The target was a phage tail assembly protein from Sphingomonadaceae, possibly a single domain of it: MELNDQMPSVDDLPEEMVITFRKLLTLGEISYDQIVLREPTALQVTQWDKLSGVEADIVAVSIVSGIPKPAVEKLPIRDLIKASRFIASFLG

The starting design was an 86-residue helical minibinder: SKKEIIEEIAEFIKELIEALEETGDMEEVRERLKEALEKLKKYKDAEFGFVKSRIKKAINSENVENMMADLETFVFGIEFIIEEMD

Computed backbone of the complex, before any changes:
């Protein structure tokens, strides 16, 4: 990440993004009714910066949201892309 | 003109995908991506944050398969942005 590519002001981006599911996202005994995303930390970014494509998007969303990867893999593609785009907007 | 710039970026990335499929020349694609990134440094809007982030991601791809995957998801993401600007 370049030093000059810091996130725009708070007014330009929300502090968090919430995606609420119409149907519960279920993994074993645990169910998720939403994803909550915030700006990633540098440590979090290191966990997916070597991955590519959809795999990178899935892992990034999992790490930032705290939702296990197998559950994130069940997301509709449009929700995954919206979530991944929000995360990426901080890294430009 | 923001929408027009983003549309031009989408077309540019699609051309890079075609070139990479034909030649496998990652270095040429990286060079073109770096030039684009330099031209985009002046734009600070949130949409350009995503765009610049994905250009950097593709520059740093480890192999042709990874670079192709990164460029393809990049185009997909841009198309969502373009839809939202209408």
């Amino acid at each position: 990440m370049e030093l000059n590519d810091q996130m725009p002001s708070v007014d330009d981006l929300p502090e968090e993004m919430v995606i609420t599911f119409r149907k519960l996202l279920t993994l074993g005994e645990i169910s998720y009714d939403q994803i909550v995303l915030r700006e990633p930390t540098a440590l979090q970014v290191t966990q997916w910066d070597k991955l590519s494509g959809v795999e990178a998007d899935i892992v990034a969303v999992s790490i930032v949201s705290g939702i296990p990867k197998p559950a994130v893999e069940k997301l509709p593609i449009r929700d995954l892309i919206k979530a991944s785009r929000f995360i990426a907007s901080f890294l430009g | 003109s923001k929408k027009e710039i983003i549309e031009e970026i989408a077309e540019f990335i699609k051309e890079l995908i075609e070139a990479l499929e034909e030649t496998g020349d990652m270095e040429e694609v990286r060079e073109r991506l770096k030039e684009a990134l330099e031209k985009l440094k002046k734009y600070k809007d949130a949409e350009f944050g995503f765009v610049k982030s994905r250009i950097k991601k593709a520059i740093n791809s480890e192999n042709v398969e990874n670079m192709m995957a990164d460029l393809e998801t990049f185009v997909f993401g841009i198309e969502f942005i373009i839809e939202e600007m209408d």

The site comprised mainly the target's Asp49–Asp57 segment and its C-terminal stretch from Ile77 to Gly92, which faced binder helices 3 and 4. All structures and outcomes described here came from computational prediction, and none was measured. Each candidate was made from the working design, the best one found up to that point, and compared with it.

The first candidate combined Phe50→Met in helix 3 with Ala69→Val in helix 4. The phenylalanine had rested against target Arg85 and Ala88, and the alanine had grazed target Gly53. The pair was predicted to be severely damaging. No reliable bound arrangement emerged, perhaps because the aromatic face was lost or because the branched valine crowded the target loop.

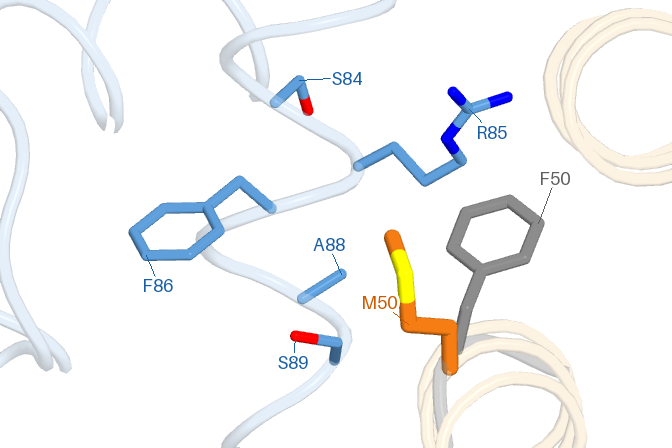
Phe50→Met is overlaid on the earlier pose near target Arg85 and Ala88, with the old side chain gray, the new one orange and target residues blue. The close-ups each come from a single predicted structure, whose polar contacts are dashed; the text follows the consensus of the predictions, so the two can differ.

Ser53→Ala in helix 3 came with Ile81→Ala in helix 4. The serine had touched target Ala88 and Leu91 and hydrogen-bonded to the Ala88 backbone, while the isoleucine had leaned on target Arg85. The modelled interface improved, and this became the working design. Both alanines kept the packing partners, although the hydrogen bond disappeared, suggesting that small nonpolar side chains suited this close approach between helices.

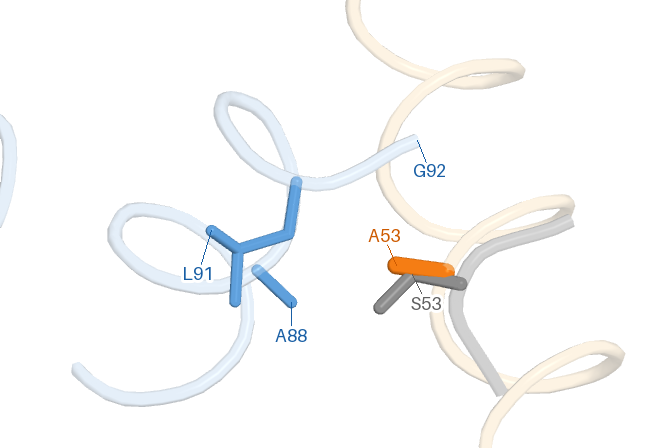
Ser53→Ala is shown with target Ala88, Leu91 and Gly92.

The next candidate carried Lys44→Arg, Lys56→Trp and Asp70→Glu. Binder Lys44, in a loop, had contacted target Asp5 and Ser9, and binder Lys56 had brushed target Leu91 and Gly92. In helix 4, Asp70 had hydrogen-bonded to target Ser52 and the Gly53 backbone. The candidate came out far behind in the prediction. It could not be placed with confidence; a longer glutamate might have overshot the loop, but the other swaps could equally have been responsible.

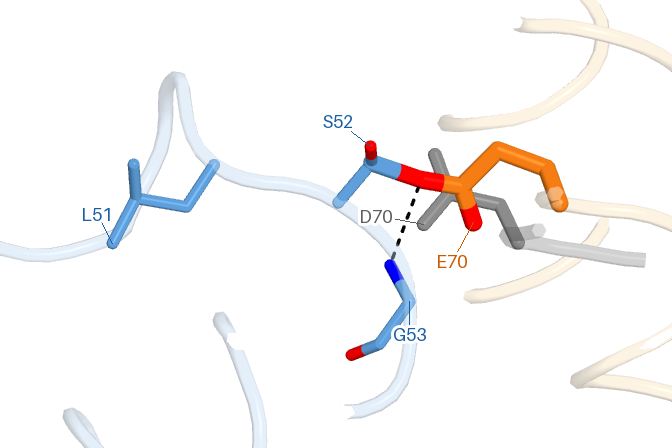
Asp70→Glu is shown with target Leu51, Ser52 and Gly53.

Ala46→Gln and Phe50→Tyr altered helix 3 residues that had touched target Leu13 and Arg85, respectively. The modelled interface deteriorated. The glutamine hydrogen-bonded to target Ser89 and the tyrosine covered target Arg85, Ala88 and Ser89, but binder Thr73 lost contact with target Val54. The local gains may have come at the expense of the fit elsewhere.

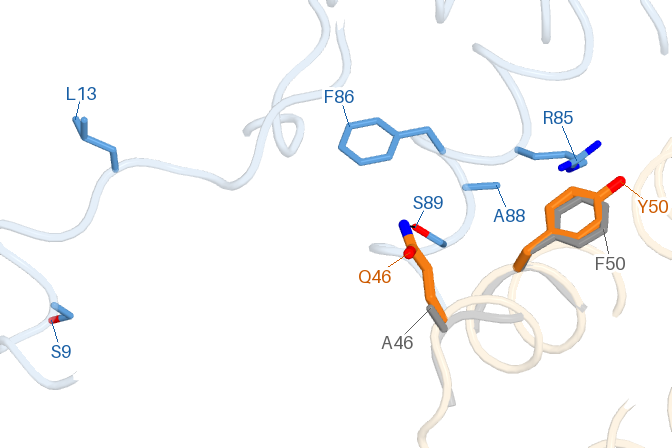
Ala46→Gln and Phe50→Tyr are shown with target Leu13, Arg85, Ala88 and Ser89.

Phe50→Tyr was then combined with Phe76→Leu and Met85→Leu in helix 4. Binder Phe50 had lain on target Arg85, Phe76 had only skimmed target Ile81, and the methionine had lacked a steady partner. The set was predicted to be advantageous and was carried forward. The tyrosine met target Arg85 and Ala88, binder Leu76 settled against target Ile81, and binder Leu85 remained uninvolved. Binder Thr73 exchanged packing on target Val54 for a hydrogen bond to its backbone. Closer packing plausibly helped, though no single swap could be credited.

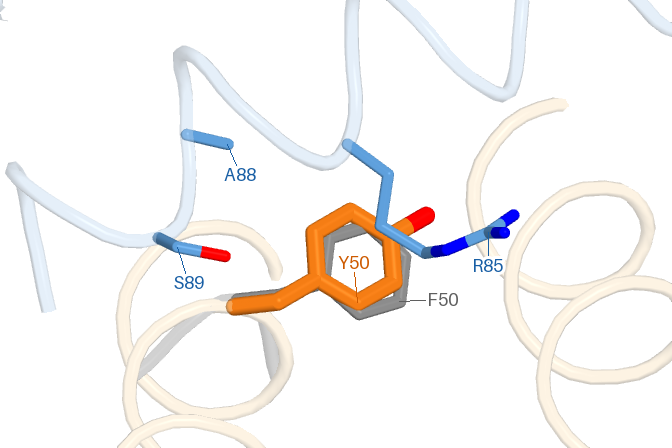
Phe50→Tyr is shown with target Arg85, Ala88 and Ser89.

Gly49→Asp and Arg54→Tyr followed in helix 3. The glycine had hardly reached target Ala88, Ser89 and Gly92, whereas the arginine had formed a salt bridge with target Asp57 and a hydrogen bond with target Ser84. This candidate came out ahead in the prediction and became the working design. The new aspartate lay against target Ser89, the tyrosine against target Ala88, and binder Ala69 against target Ser52. Binder Lys57 and Thr73 lost hydrogen bonds to the backbones of target Asp49 and Val54. Added packing apparently outweighed the polar contacts given up.

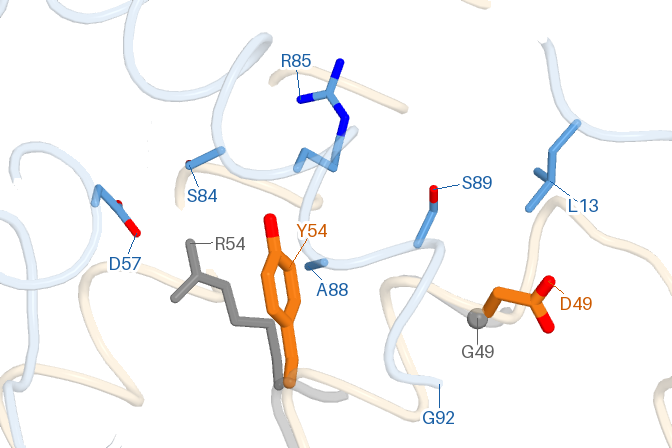
Gly49→Asp and Arg54→Tyr are shown with target Asp57, Ser84, Ala88 and Ser89.

Tyr54→Gln and Gly77→Ile replaced the ring on target Ala88 and a helix 4 glycine whose backbone had hydrogen-bonded to target Arg85. They were predicted to destabilize the complex greatly. No dependable placement was found; isoleucine may have needed more room than the interface offered, and losing the ring may also have mattered.

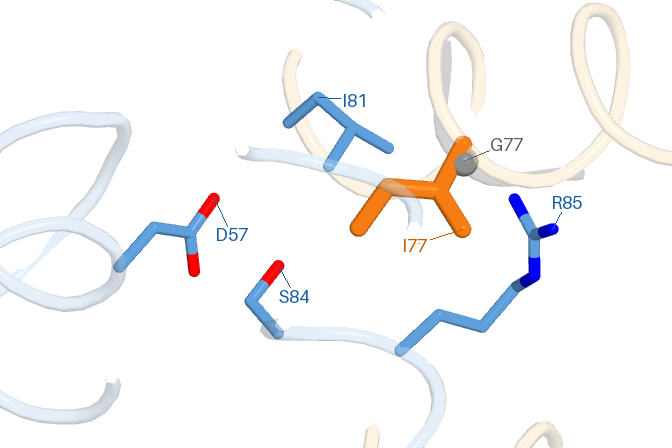
Gly77→Ile is overlaid on the earlier pose near target Asp57, Ile81, Ser84 and Arg85.

In helix 4, Asn66→Ala shortened a residue touching target Ser52, and Glu79→Thr changed one with no lasting target contact. The candidate fell far behind in the prediction. Its position on the target was uncertain, and the earlier contacts did not explain so large a loss, although threonine generally suits helices less well than glutamate.

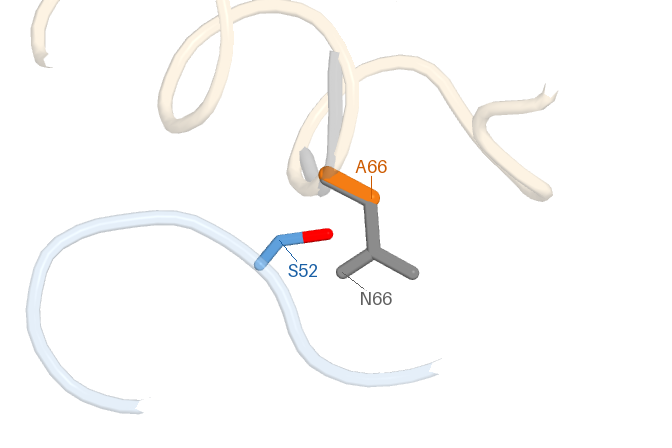
Asn66→Ala is overlaid on the earlier pose beside target Ser52.

Lys34→Arg in helix 2 and Asp86→Ser at the binder's C-terminus involved residues without steady target partners. Together they were predicted to be tolerated, and the working design stayed as it was. Neither replacement engaged the target, which probably explained the lack of change.

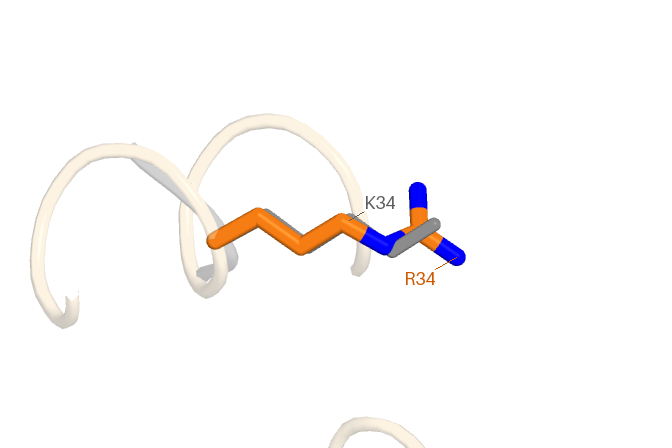
Lys34→Arg is shown, with no target residue near enough to draw.

Ala46→Gln was next joined by Asp70→Asn and Phe74→Leu. Of the original residues, only the aspartate had steady contacts at this stage, with target Ser52 and Gly53. The combination was predicted to be damaging. The asparagine preserved those contacts, the glutamine reached target Leu13, and the leucine found no partner. Binder Tyr54 gained hydrogen bonds to target Asp57 and Ser84, as did binder Lys57 to the target Asp49 backbone. However, binder Gly77 and Ala81 let go of target Arg85, and binder Ala69 left target Ser52, suggesting a less favorable seating of helix 4.

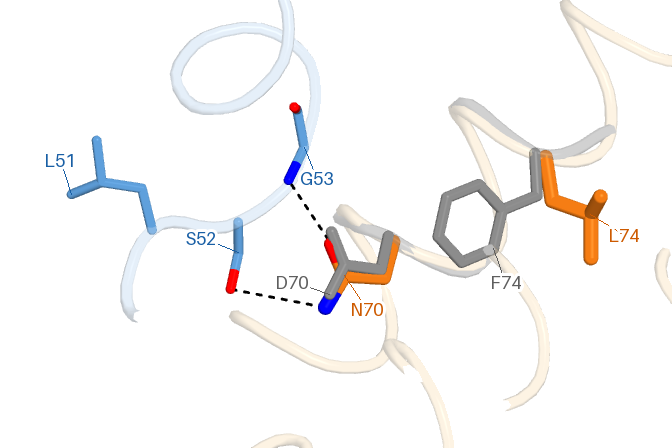
Asp70→Asn and Phe74→Leu are shown with target Leu51, Ser52 and Gly53.

Another candidate paired Asp70→Asn, facing target Ser52 and Gly53, with Glu84→Asp, at a helix 4 salt bridge to target Arg85. It came out about level in the prediction and was not adopted. The hydrogen bonds and salt bridge survived, probably because one swap conserved size and the other charge. Binder Lys57 gained bonds to the backbones of target Trp48 and Asp49, while binder Ala69 lost target Ser52.

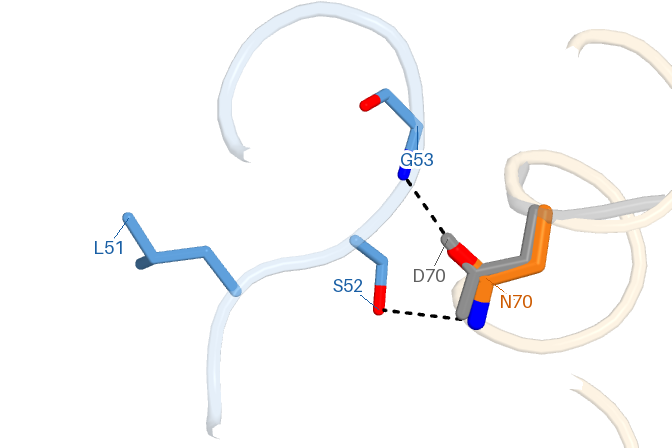
Asp70→Asn is shown with target Leu51, Ser52 and Gly53.

Glu84→Asp, at the same bridge, was also tried with Glu8→Gln, at a helix 1 position lacking target contacts. The pair was predicted to be tolerated but was not kept. The bridge persisted, and the glutamine grazed the target's N-terminus. Binder Phe12 and Ala36 met target Met1, and binder Lys2 paired with target Asp11. These gains may have been offset at target Ser52, which lost its packing with binder Ala69 and its hydrogen bond with binder Asp70.

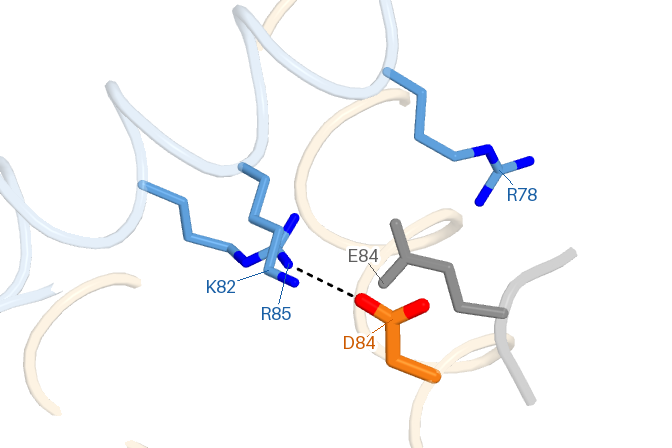
Glu84→Asp is shown with target Arg78, Lys82 and Arg85.

Ala81→Gly and Glu84→Gln both changed partners of target Arg85, held by packing and by a salt bridge, respectively. The modelled interface deteriorated sharply. No trustworthy arrangement remained, plausibly because the acidic charge was removed together with a helix-favoring methyl group.

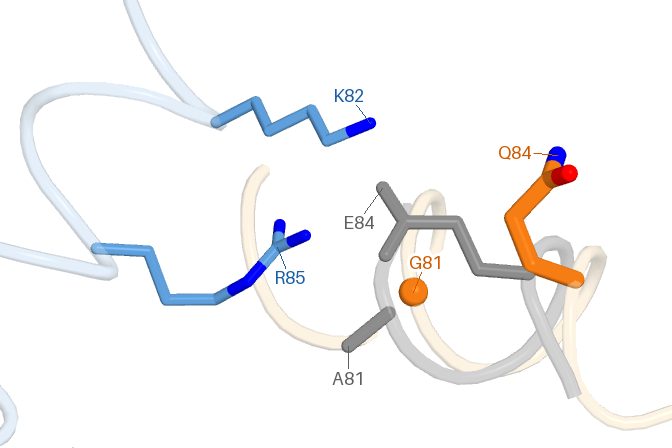
Glu84→Gln and Ala81→Gly are overlaid on the earlier pose near target Lys82 and Arg85.

Phe80→Tyr and Glu84→Ile altered a helix 4 ring lying on target Arg78 and Ile81 and the acid paired with target Arg85. They were predicted to be highly damaging. The binder had no convincing placement, again consistent with a need for charge at position 84, although the added hydroxyl might have contributed.

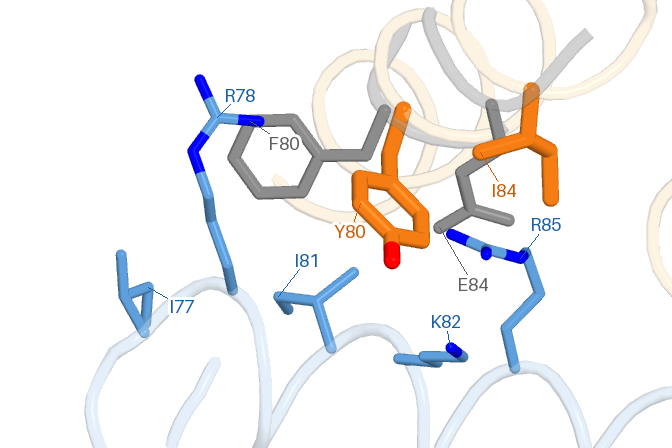
Phe80→Tyr and Glu84→Ile are overlaid on the earlier pose near target Arg78, Ile81 and Arg85.

Ala53→Glu came with Glu83→Gln in helix 4. The alanine had nestled against target Ala88 and Leu91, and the glutamate had formed a salt bridge with target Arg78. The swaps were predicted to destabilize the complex severely. New contacts could not be assigned; a charge forced onto a nonpolar patch and a lost ion pair were both plausible causes.

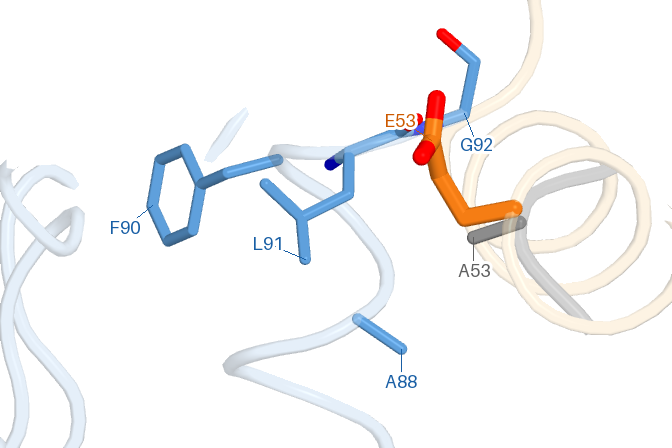
Ala53→Glu is overlaid on the earlier pose near target Ala88 and Leu91.

Asn66→Ala and Asp70→Asn changed residues that had both touched target Ser52, the aspartate also by a hydrogen bond. The prediction was essentially unchanged, and the working design was retained. The alanine scarcely reached Ser52, while the asparagine still touched it but hydrogen-bonded only to the target Gly53 backbone. Binder Ala69 also lost Ser52; new bonds from binder Lys57 to the backbones of target Trp48 and Asp49 may have compensated. The result suggested that the earlier loss with Asn66→Ala had depended on Glu79→Thr.

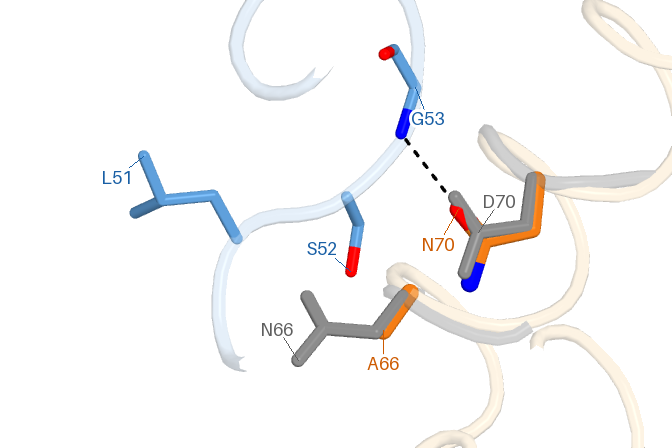
Asp70→Asn and Asn66→Ala are shown with target Leu51, Ser52 and Gly53.

The best design overall carried Gly49→Asp, Phe50→Tyr, Ser53→Ala, Arg54→Tyr, Phe76→Leu, Ile81→Ala and Met85→Leu. It came out far ahead of the start in the prediction, with a confidently modelled interface. Its sequence was: SKKEIIEEIAEFIKELIEALEETGDMEEVRERLKEALEKLKKYKDAEFDYVKAYIKKAINSENVENMMADLETFVLGIEFAIEELD

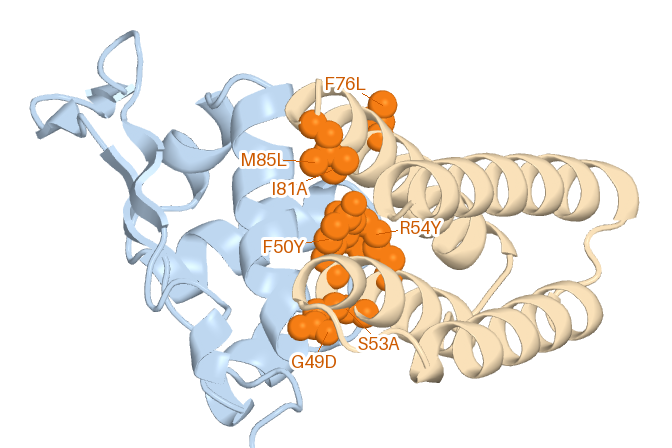
The final complex is shown with the target pale blue, the binder pale orange and side chains that differ from the start as orange spheres.

Because swaps always came in groups, preferences at single positions remained inferences. On binder helix 3, the predictions favored tyrosines at 50 and 54 and a small nonpolar residue at 53, gathered around target Ala88, with aspartate at 49 beside target Ser89. On helix 4, they favored aspartate or the similarly sized asparagine at 70 for target Ser52 and Gly53, glycine at 77 and alanine at 81 beside target Arg85, and phenylalanine at 80 against target Arg78 and Ile81. Acids at 83 and 84 complemented the two arginines, with either acid serving at 84. The changes to avoid, judging by the disfavored combinations, were glutamine at 46, loss of the rings at 50 or 54, charge at 53, larger side chains at 69, 70 or 77, threonine at 79, and neutral residues at 83 or 84.